# Editing a nanobody against a helical face of BBS4

Helices keep most of their backbone hydrogen bonds to themselves, so a binder must work largely with their side chains. On this face of the Bardet-Biedl syndrome 4 protein (BBS4), those are a mixture: leucines, isoleucines and valines lie among glutamates, a glutamine and a serine. The problem is to cover the nonpolar surface without stranding the polar groups.

Target sequence: YIRKDYETCKAIIKEQLHETQGMCEYAVYVQALIMRLEGKIQHSLELFQSCAILNPQSSDNLKQVARSLFLLGKHKAAIEVYNEAARLNQKDWEISHNLGVCYIYTKDFRSVSAASAQ

Starting nanobody: DVQLVESGGGLVQPGGSLRLSCAYSGSIILINSLDWYRQAPGKERELVAGIGGRFLSPADSTNYADSVKGRFTISRDSAKNTVYLQMNSLKPEDTAVYYCNAGLKGEIYSKSYWGQGTQVTVSS

Predicted structure:
């Protein structure tokens, strides 16, 4: 049984202690979800960005960055991040759906048609 | 990973101009700052100019070292994935290796990548 708090994980990550980075990435990810549920969208974005920098091959991390960007009204930036997430996991229908929503908000209906075909 | 390639350095007379280029590639979606640094022989590397924001927002977010304000201009061409440093009214004190740096800044974890550098020599 290992009790990890968010503050301990911040220190581990800043010291670049690679042996525990996977557990700390997960703790930061969960904290970012909590922040978003509490309406602290900008803070959630910053935490999800740290997860994405720690593990840049995770489409899940990029999906969460893009979702927080979308909720902040940064639709074009969200599209860019969703496109990268889709490149990493081409079978994730949620990404294609969210791209379509982003294109509607930017009034890019040609791209909406292409995203929906996926 | 991000790869950075600087070019445009060279030898120039005092009062002359040079334009440095830095082409960036790879995992660029997470880049949220692009900076020029320089290092003269026997001195510490110092920030010269920076551009960008927390997710490469509009290009009006720039900063400069006091020693280069009014003489140097940082800019970018996002279509070409290139950042530029226009250097005017060059002085011998500007002689250094100039490095491009891409920053991936998060609240808890940050990472940066460096180019190999390009030599600028200002001499009569």
């Amino acid at each position: 049984y290992i009790r990890k708090d968010y503050e301990t994980c911040k220190a581990i990550i800043k010291e670049q202690l690679h042996e525990t980075q996977g557990m700390c990435e997960y703790a930061v990810y969960v904290q970012a979800l909590i922040m978003r549920l509490e309406g602290k969208i900008q803070h959630s974005l910053e935490l999800f960005q740290s997860c994405a920098i720690l593990n840049p091959q995770s489409s899940d991390n990029l999906k969460q960055v893009a979702r927080s960007l979308f909720l902040l009204g940064k639709h074009k930036a969200a599209i860019e991040v969703y496109n990268e997430a889709a490149r990493l996991n081409q079978k994730d229908w949620e990404i294609s759906h969210n791209l379509g929503v982003c294109y509607i908000y930017t009034k890019d209906f040609r791209s909406v048609s292409a995203a929906s075909a996926q | 990973d991000v790869q950075l390639v600087e070019s445009g350095g060279g030898l120039v007379q005092p009062g002359g101009s040079l334009r440095l280029s830095c082409a960036y590639s790879g995992s660029i979606i997470l880049i949220n700052s692009l900076d020029w640094y320089r290092q003269a022989p026997g001195k510490e590397r110092e920030l010269v100019a920076g551009i960008g924001g927390r997710f490469l927002s509009p290009a009006d977010s720039t900063n400069y070292a006091d020693s280069v304000k009014g003489r140097f201009t940082i800019s970018r061409d996002s279509a070409k994935n290139t950042v530029y440093l226009q250097m005017n009214s060059l002085k011998p004190e500007d002689t250094a290796v100039y490095y491009c740096n891409a920053g991936l800044k998060g609240e808890i974890y940050s990472k940066s990548y460096w180019g190999q550098g390009t030599q600028v020599t200002v001499s009569s």

Every structure and outcome here is a computed prediction, with nothing measured at the bench. Numbering is sequential along each chain and follows no antibody scheme. Edits are always in the nanobody, and each variant is compared with the template, the best design so far.

At the start, CDR1 rests on the target's Ala52, Ile53, Glu80, Val81 and Glu84, while Arg54 in CDR2 forms a salt bridge with target Glu46. CDR3 gathers around target Ser50.

## Gly106Trp

This variant ranks far worse and is dropped. Gly106 in CDR3 only grazes target Ser50 and Ile53, and with tryptophan there is no reliable binding pose. The loop may lack room for an indole, or need the backbone freedom of glycine.

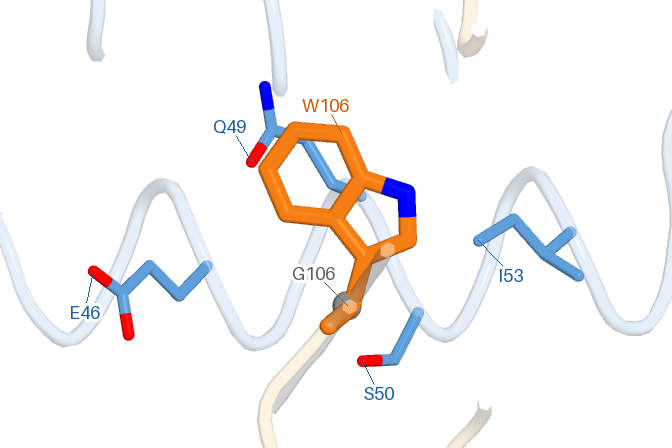
Gly106Trp near target Glu46, Gln49, Ser50 and Ile53, with the old side chain gray, the new one orange and target residues blue. Throughout, dashed lines are the polar contacts of just the one model drawn; the discussion ignores those that don't recur across predictions.

## Leu104Val + Tyr109Phe

The pair is computed to be unfavorable, so the template stays. In CDR3, Leu104 lies against target Ile53, and Tyr109 covers target Ile13, Ile53 and Leu54. The variant cannot be placed with confidence, and either edit could be responsible.

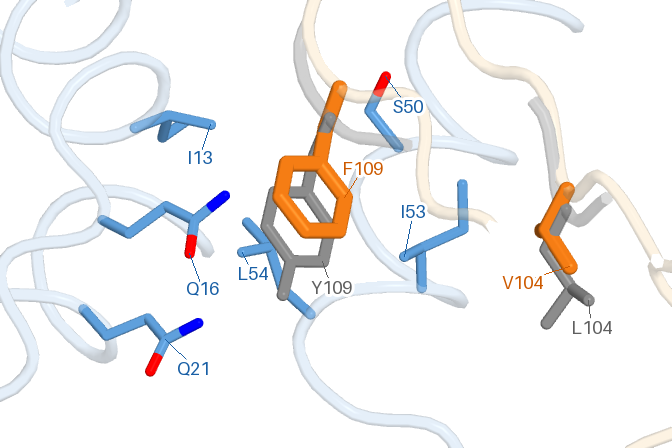
Leu104Val + Tyr109Phe with target Ile13, Ser50, Ile53 and Leu54.

## Leu30Glu

Glutamate here is expected to reduce affinity sharply and is not kept. Leu30 in CDR1 sits on target Ala52 and Ile53, whereas the variant has no dependable pose. Burying a carboxylate against these nonpolar residues probably costs too much.

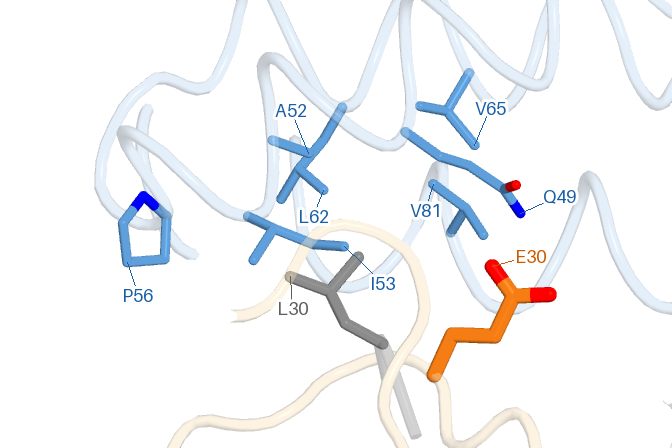
Leu30Glu laid onto the template's pose, near target Ala52, Ile53, Leu62 and Val65.

## Phe55Ile + Glu107Leu

Together these edits outperform the template in silico and are carried forward. In CDR3, Glu107 hydrogen-bonds to target His43 but sits near the like charge of target Glu46. Leu107 removes that repulsion, packs against the target's His43, Glu46 and Leu47, and adds a backbone-to-backbone hydrogen bond with Glu46.

In CDR2, Phe55 hardly reaches the target, while Ile55 meets its Ala77 and Glu80. The nanobody's Arg54 also gains a salt bridge to target Glu80. Both edits make chemical sense, and their shares cannot be separated.

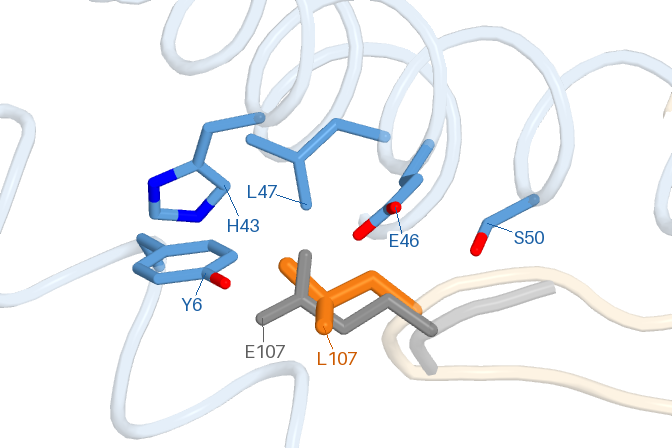
Glu107Leu among target His43, Glu46, Leu47 and Ser50.

## Gly106Ala

Even alanine ranks worse, and glycine stays. The methyl group gains contact with target Gln49 and Ser50, but neighboring Leu107 loses its contact with target His43 and its backbone bond to target Glu46. The Arg54 salt bridge to target Glu80 also goes. A small side chain seems enough to displace the loop.

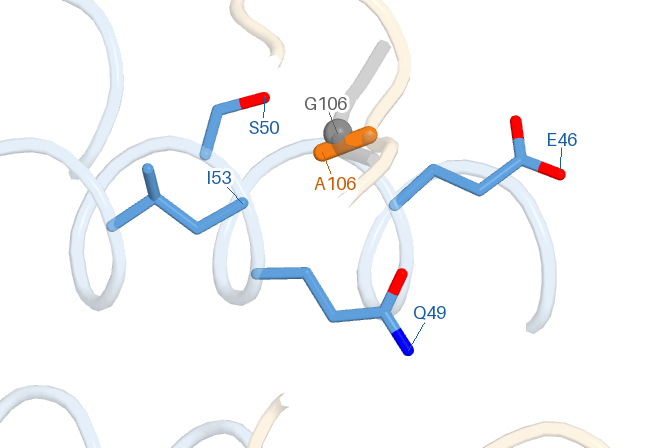
Gly106Ala beside target Glu46, Gln49, Ser50 and Ile53.

## Tyr109Thr

This edit is expected to hurt and is set aside. Thr109 hydrogen-bonds to target Ser50, including its backbone, and still touches target Leu54. It gives up the tyrosine's contacts with target Ile13 and Ile53, which may outweigh the polar gains.

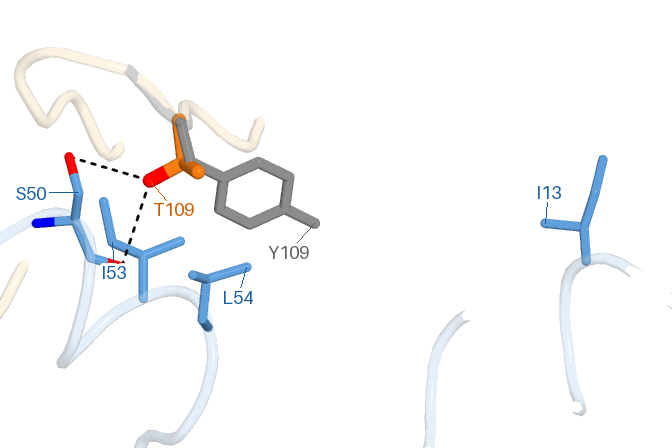
Tyr109Thr with target Ile13, Ser50, Ile53 and Leu54.

## Ile108Pro

Proline ranks level with the template, which is retained. This CDR3 position keeps its packing against target Tyr6, Lys10 and Val28, but loses target Ile13 and the backbone hydrogen bond to target Ser50. Proline has no amide hydrogen to donate, yet its nonpolar ring apparently serves well enough.

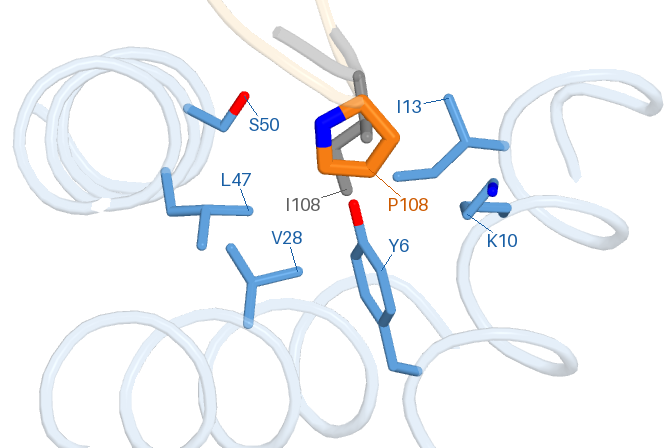
Ile108Pro among target Tyr6, Lys10, Ile13, Val28 and Ser50.

## Tyr109Asn

Asparagine is expected to enhance affinity, and this variant becomes the template. Like threonine, Asn109 hydrogen-bonds to target Ser50 and its backbone. Unlike threonine, it preserves contact with target Ile13 and Ile53, giving up Leu54 instead. Combining polar bonds with that packing plausibly makes the difference. In CDR2, Leu56 also picks up target Gln49 and Leu69.

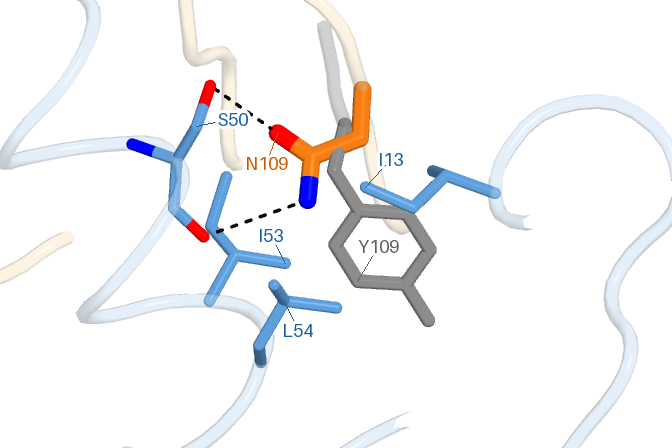
Tyr109Asn with target Ile13, Ser50, Ile53 and Leu54.

## Lys111Val

The ranking is essentially unchanged, so lysine remains. Lys111 in CDR3 merely brushes target Ile53, while valine packs against it. Extra contact at this edge appears to add little.

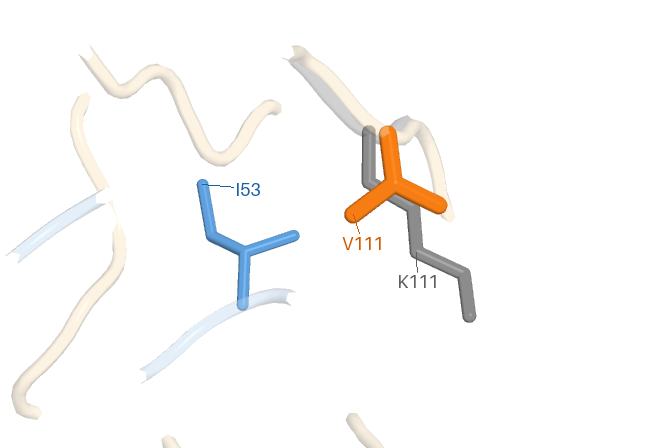
Lys111Val beside target Ile53.

## Ile108Val

This edit is computed to be neutral and is not adopted. The shorter valine loses target Ile13 and Val28, but touches target Tyr6 and Lys10 and keeps the backbone bond to target Ser50. As with proline, the exact nonpolar shape seems to matter little.

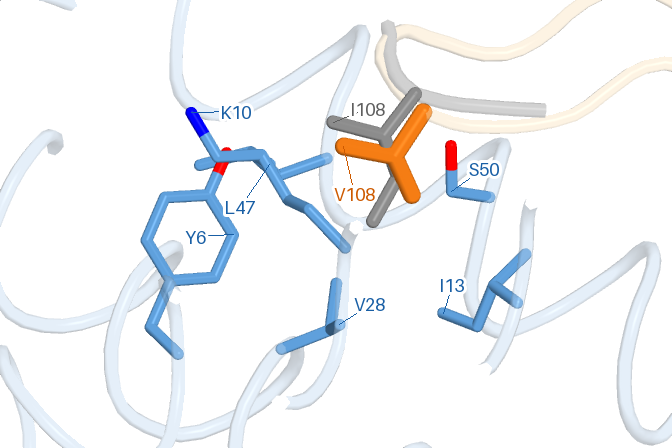
Ile108Val among target Tyr6, Lys10, Ile13, Val28 and Ser50.

## Leu107Ile + Ile108Thr

The double edit underperforms badly in silico and is discarded. Ile107 still packs against target Glu46 and Leu47, but the backbone bond to Glu46 disappears. Thr108 adds a hydrogen bond to target Ser50 while losing isoleucine's packing on target Lys10, Ile13 and Val28. Branching near the backbone at 107, polarity at 108, or both could be the cause.

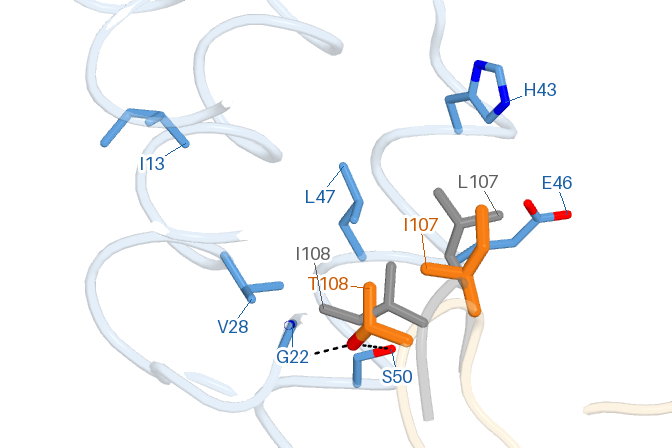
Leu107Ile + Ile108Thr near target Ile13, Val28, Glu46, Leu47 and Ser50.

## Leu30Trp

Tryptophan ranks about the same, and leucine stays. Where Leu30 touches target Ala52, the indole also reaches target Gln49, Asn61, Leu62 and Val65. Elsewhere, Ile29, Ile55 and Leu56 of the nanobody each lose some packing, perhaps offsetting the gain. Set beside Leu30Glu, this suggests the site accepts bulk more readily than negative charge.

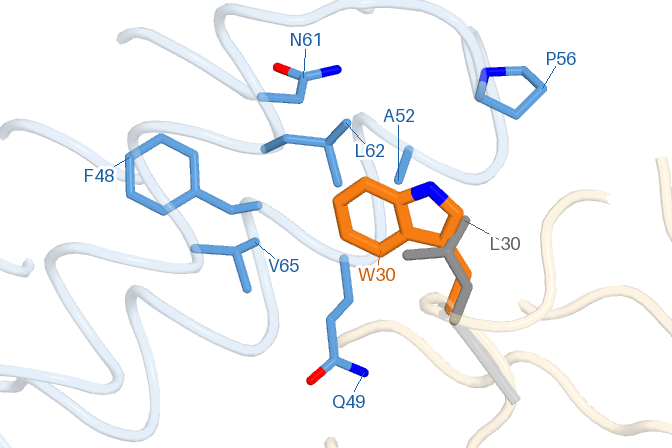
Leu30Trp with target Gln49, Ala52, Asn61, Leu62 and Val65.

## Leu107Tyr

This edit is expected neither to help nor to hurt, leaving the template in place. Tyr107 keeps leucine's packing on target Glu46 and Leu47, adds target His43, and preserves the backbone bonds to target Glu46 and Ser50. A larger side chain seems acceptable when the backbone holds its position.

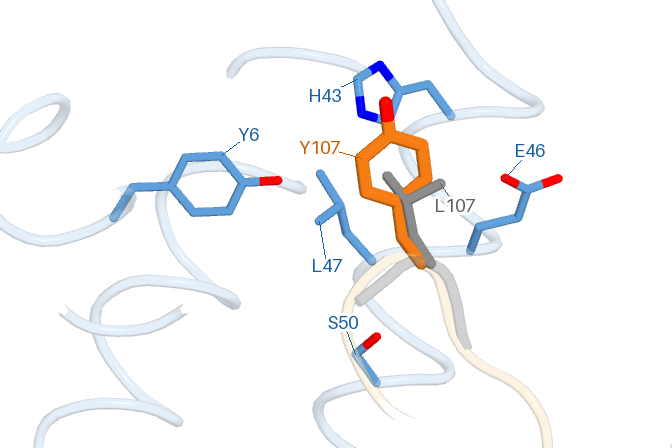
Leu107Tyr among target His43, Glu46, Leu47 and Ser50.

## Leu107Pro

Proline at this position is computed to be unfavorable and is dropped. Pro107 still touches target Glu46, but loses target Leu47 and the backbone bonds to target Glu46 and Ser50. Neighboring Ile108 loses its bond to Ser50 too. The ring probably disturbs the loop more here than at 108.

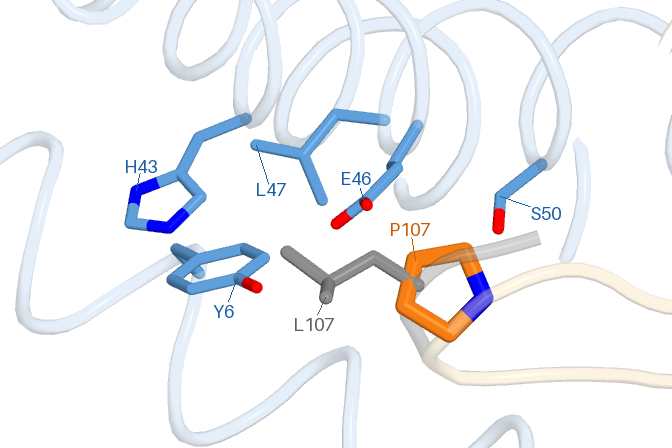
Leu107Pro among target His43, Glu46, Leu47 and Ser50.

## Gly106Gln + Asn109Trp

This pair ranks far worse and is not carried forward. In the template, Gly106 skims the target helix and Asn109 bonds to its Ser50, but no credible pose emerges for the variant. The result fits the earlier losses on replacing Gly106, though the tryptophan may contribute as well.

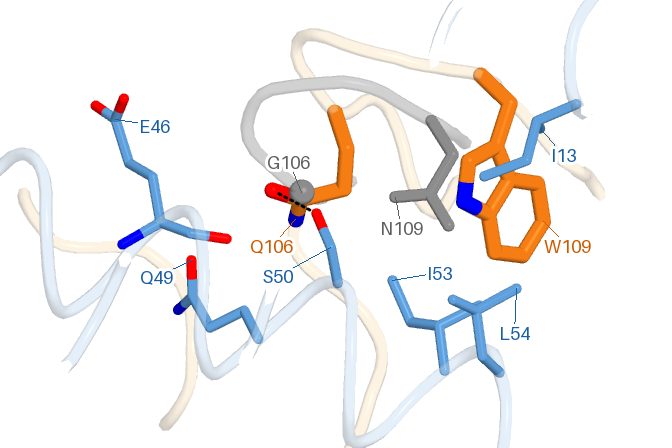
Gly106Gln + Asn109Trp near target Ile13, Glu46, Gln49, Ser50 and Ile53.

## Ile29Val

The variant outperforms the template in silico and replaces it. Although smaller, Val29 in CDR1 keeps target Glu80 and Val81 and adds target Glu84. The nanobody's Leu30 and Arg54 gain hydrogen bonds to target Gln49, the former through its backbone. Meanwhile Arg54 loses its salt bridge to target Glu80, and Ile55 its packing on target Ala77 and Glu80. Trimming the side chain may let CDR1 settle more closely.

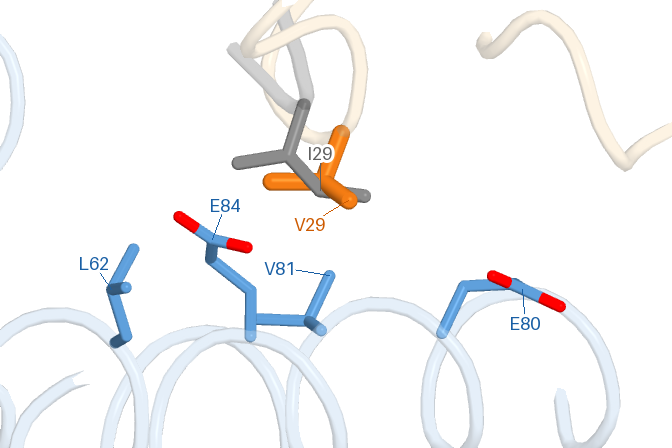
Ile29Val with target Leu62, Glu80, Val81 and Glu84.

## Leu104Tyr

Tyrosine is expected to reduce affinity, so leucine is kept. Both side chains pack against target Ile53, and the contacts do not explain the difference.

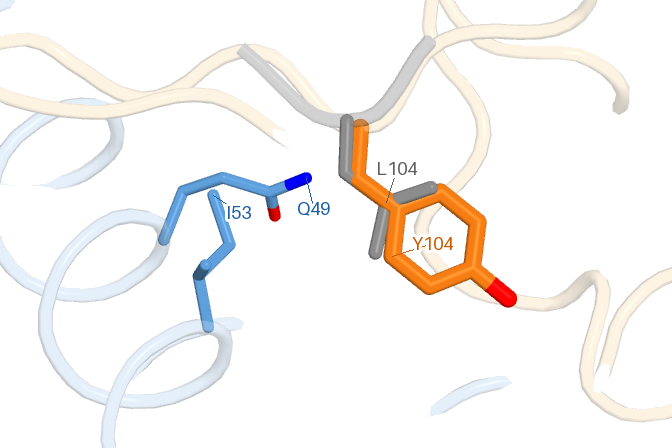
Leu104Tyr beside target Gln49 and Ile53.

## Leu107Asp

Aspartate is computed to be strongly unfavorable, and the template stands. Leu107 packs against target His43, Glu46 and Leu47, whereas Asp107 makes no stable target contact and the nanobody adopts a different pose. Repulsion from target Glu46 and the loss of nonpolar surface are likely causes.

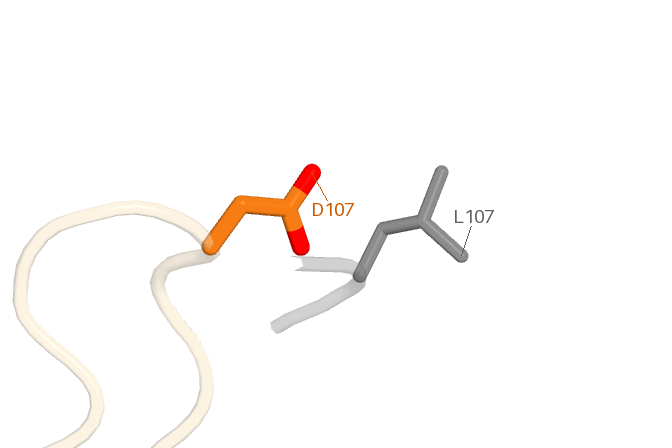
Leu107Asp, with the template laid onto the variant's pose.

## The resulting design

The best design carries Ile29Val + Phe55Ile + Glu107Leu + Tyr109Asn. It ranks far better than the start, although its predicted interface is only moderately confident.

Final nanobody: DVQLVESGGGLVQPGGSLRLSCAYSGSIVLINSLDWYRQAPGKERELVAGIGGRILSPADSTNYADSVKGRFTISRDSAKNTVYLQMNSLKPEDTAVYYCNAGLKGLINSKSYWGQGTQVTVSS

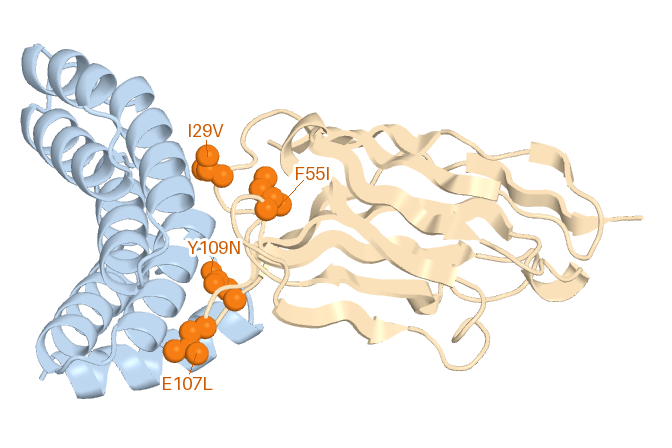
The final complex, with the target pale blue, the nanobody pale orange and side chains that differ from the start as orange spheres.

## What this target wants from a binder

The predictions favor a CDR3 whose residues 107 to 109 hydrogen-bond around target Ser50, preceded by glycine at 106. Position 107 suits leucine or tyrosine, packed on target His43, Glu46 and Leu47 with its backbone bonded to Glu46. Position 108 accepts isoleucine, valine or proline near target Tyr6 and Lys10. At 109, asparagine does best, bonding to target Ser50 while touching target Ile13 and Ile53. Leucine is the preferred residue tried at 104, also against Ile53.

In CDR1, the predictions favor valine at 29 against target Glu80, Val81 and Glu84, and leucine or tryptophan at 30 over target Ala52, Leu62 and Val65. In the final model, CDR2 adds Arg54 bonded to target Gln49 and Leu56 on target Ala77 and Glu80, though neither was varied.

The predictions disfavor acidic residues at 30 or 107, proline at 107, a side chain at 106, tyrosine at 104 and threonine at 109. Added contact alone often brings no computed gain, particularly when neighboring residues lose their own hold on the target.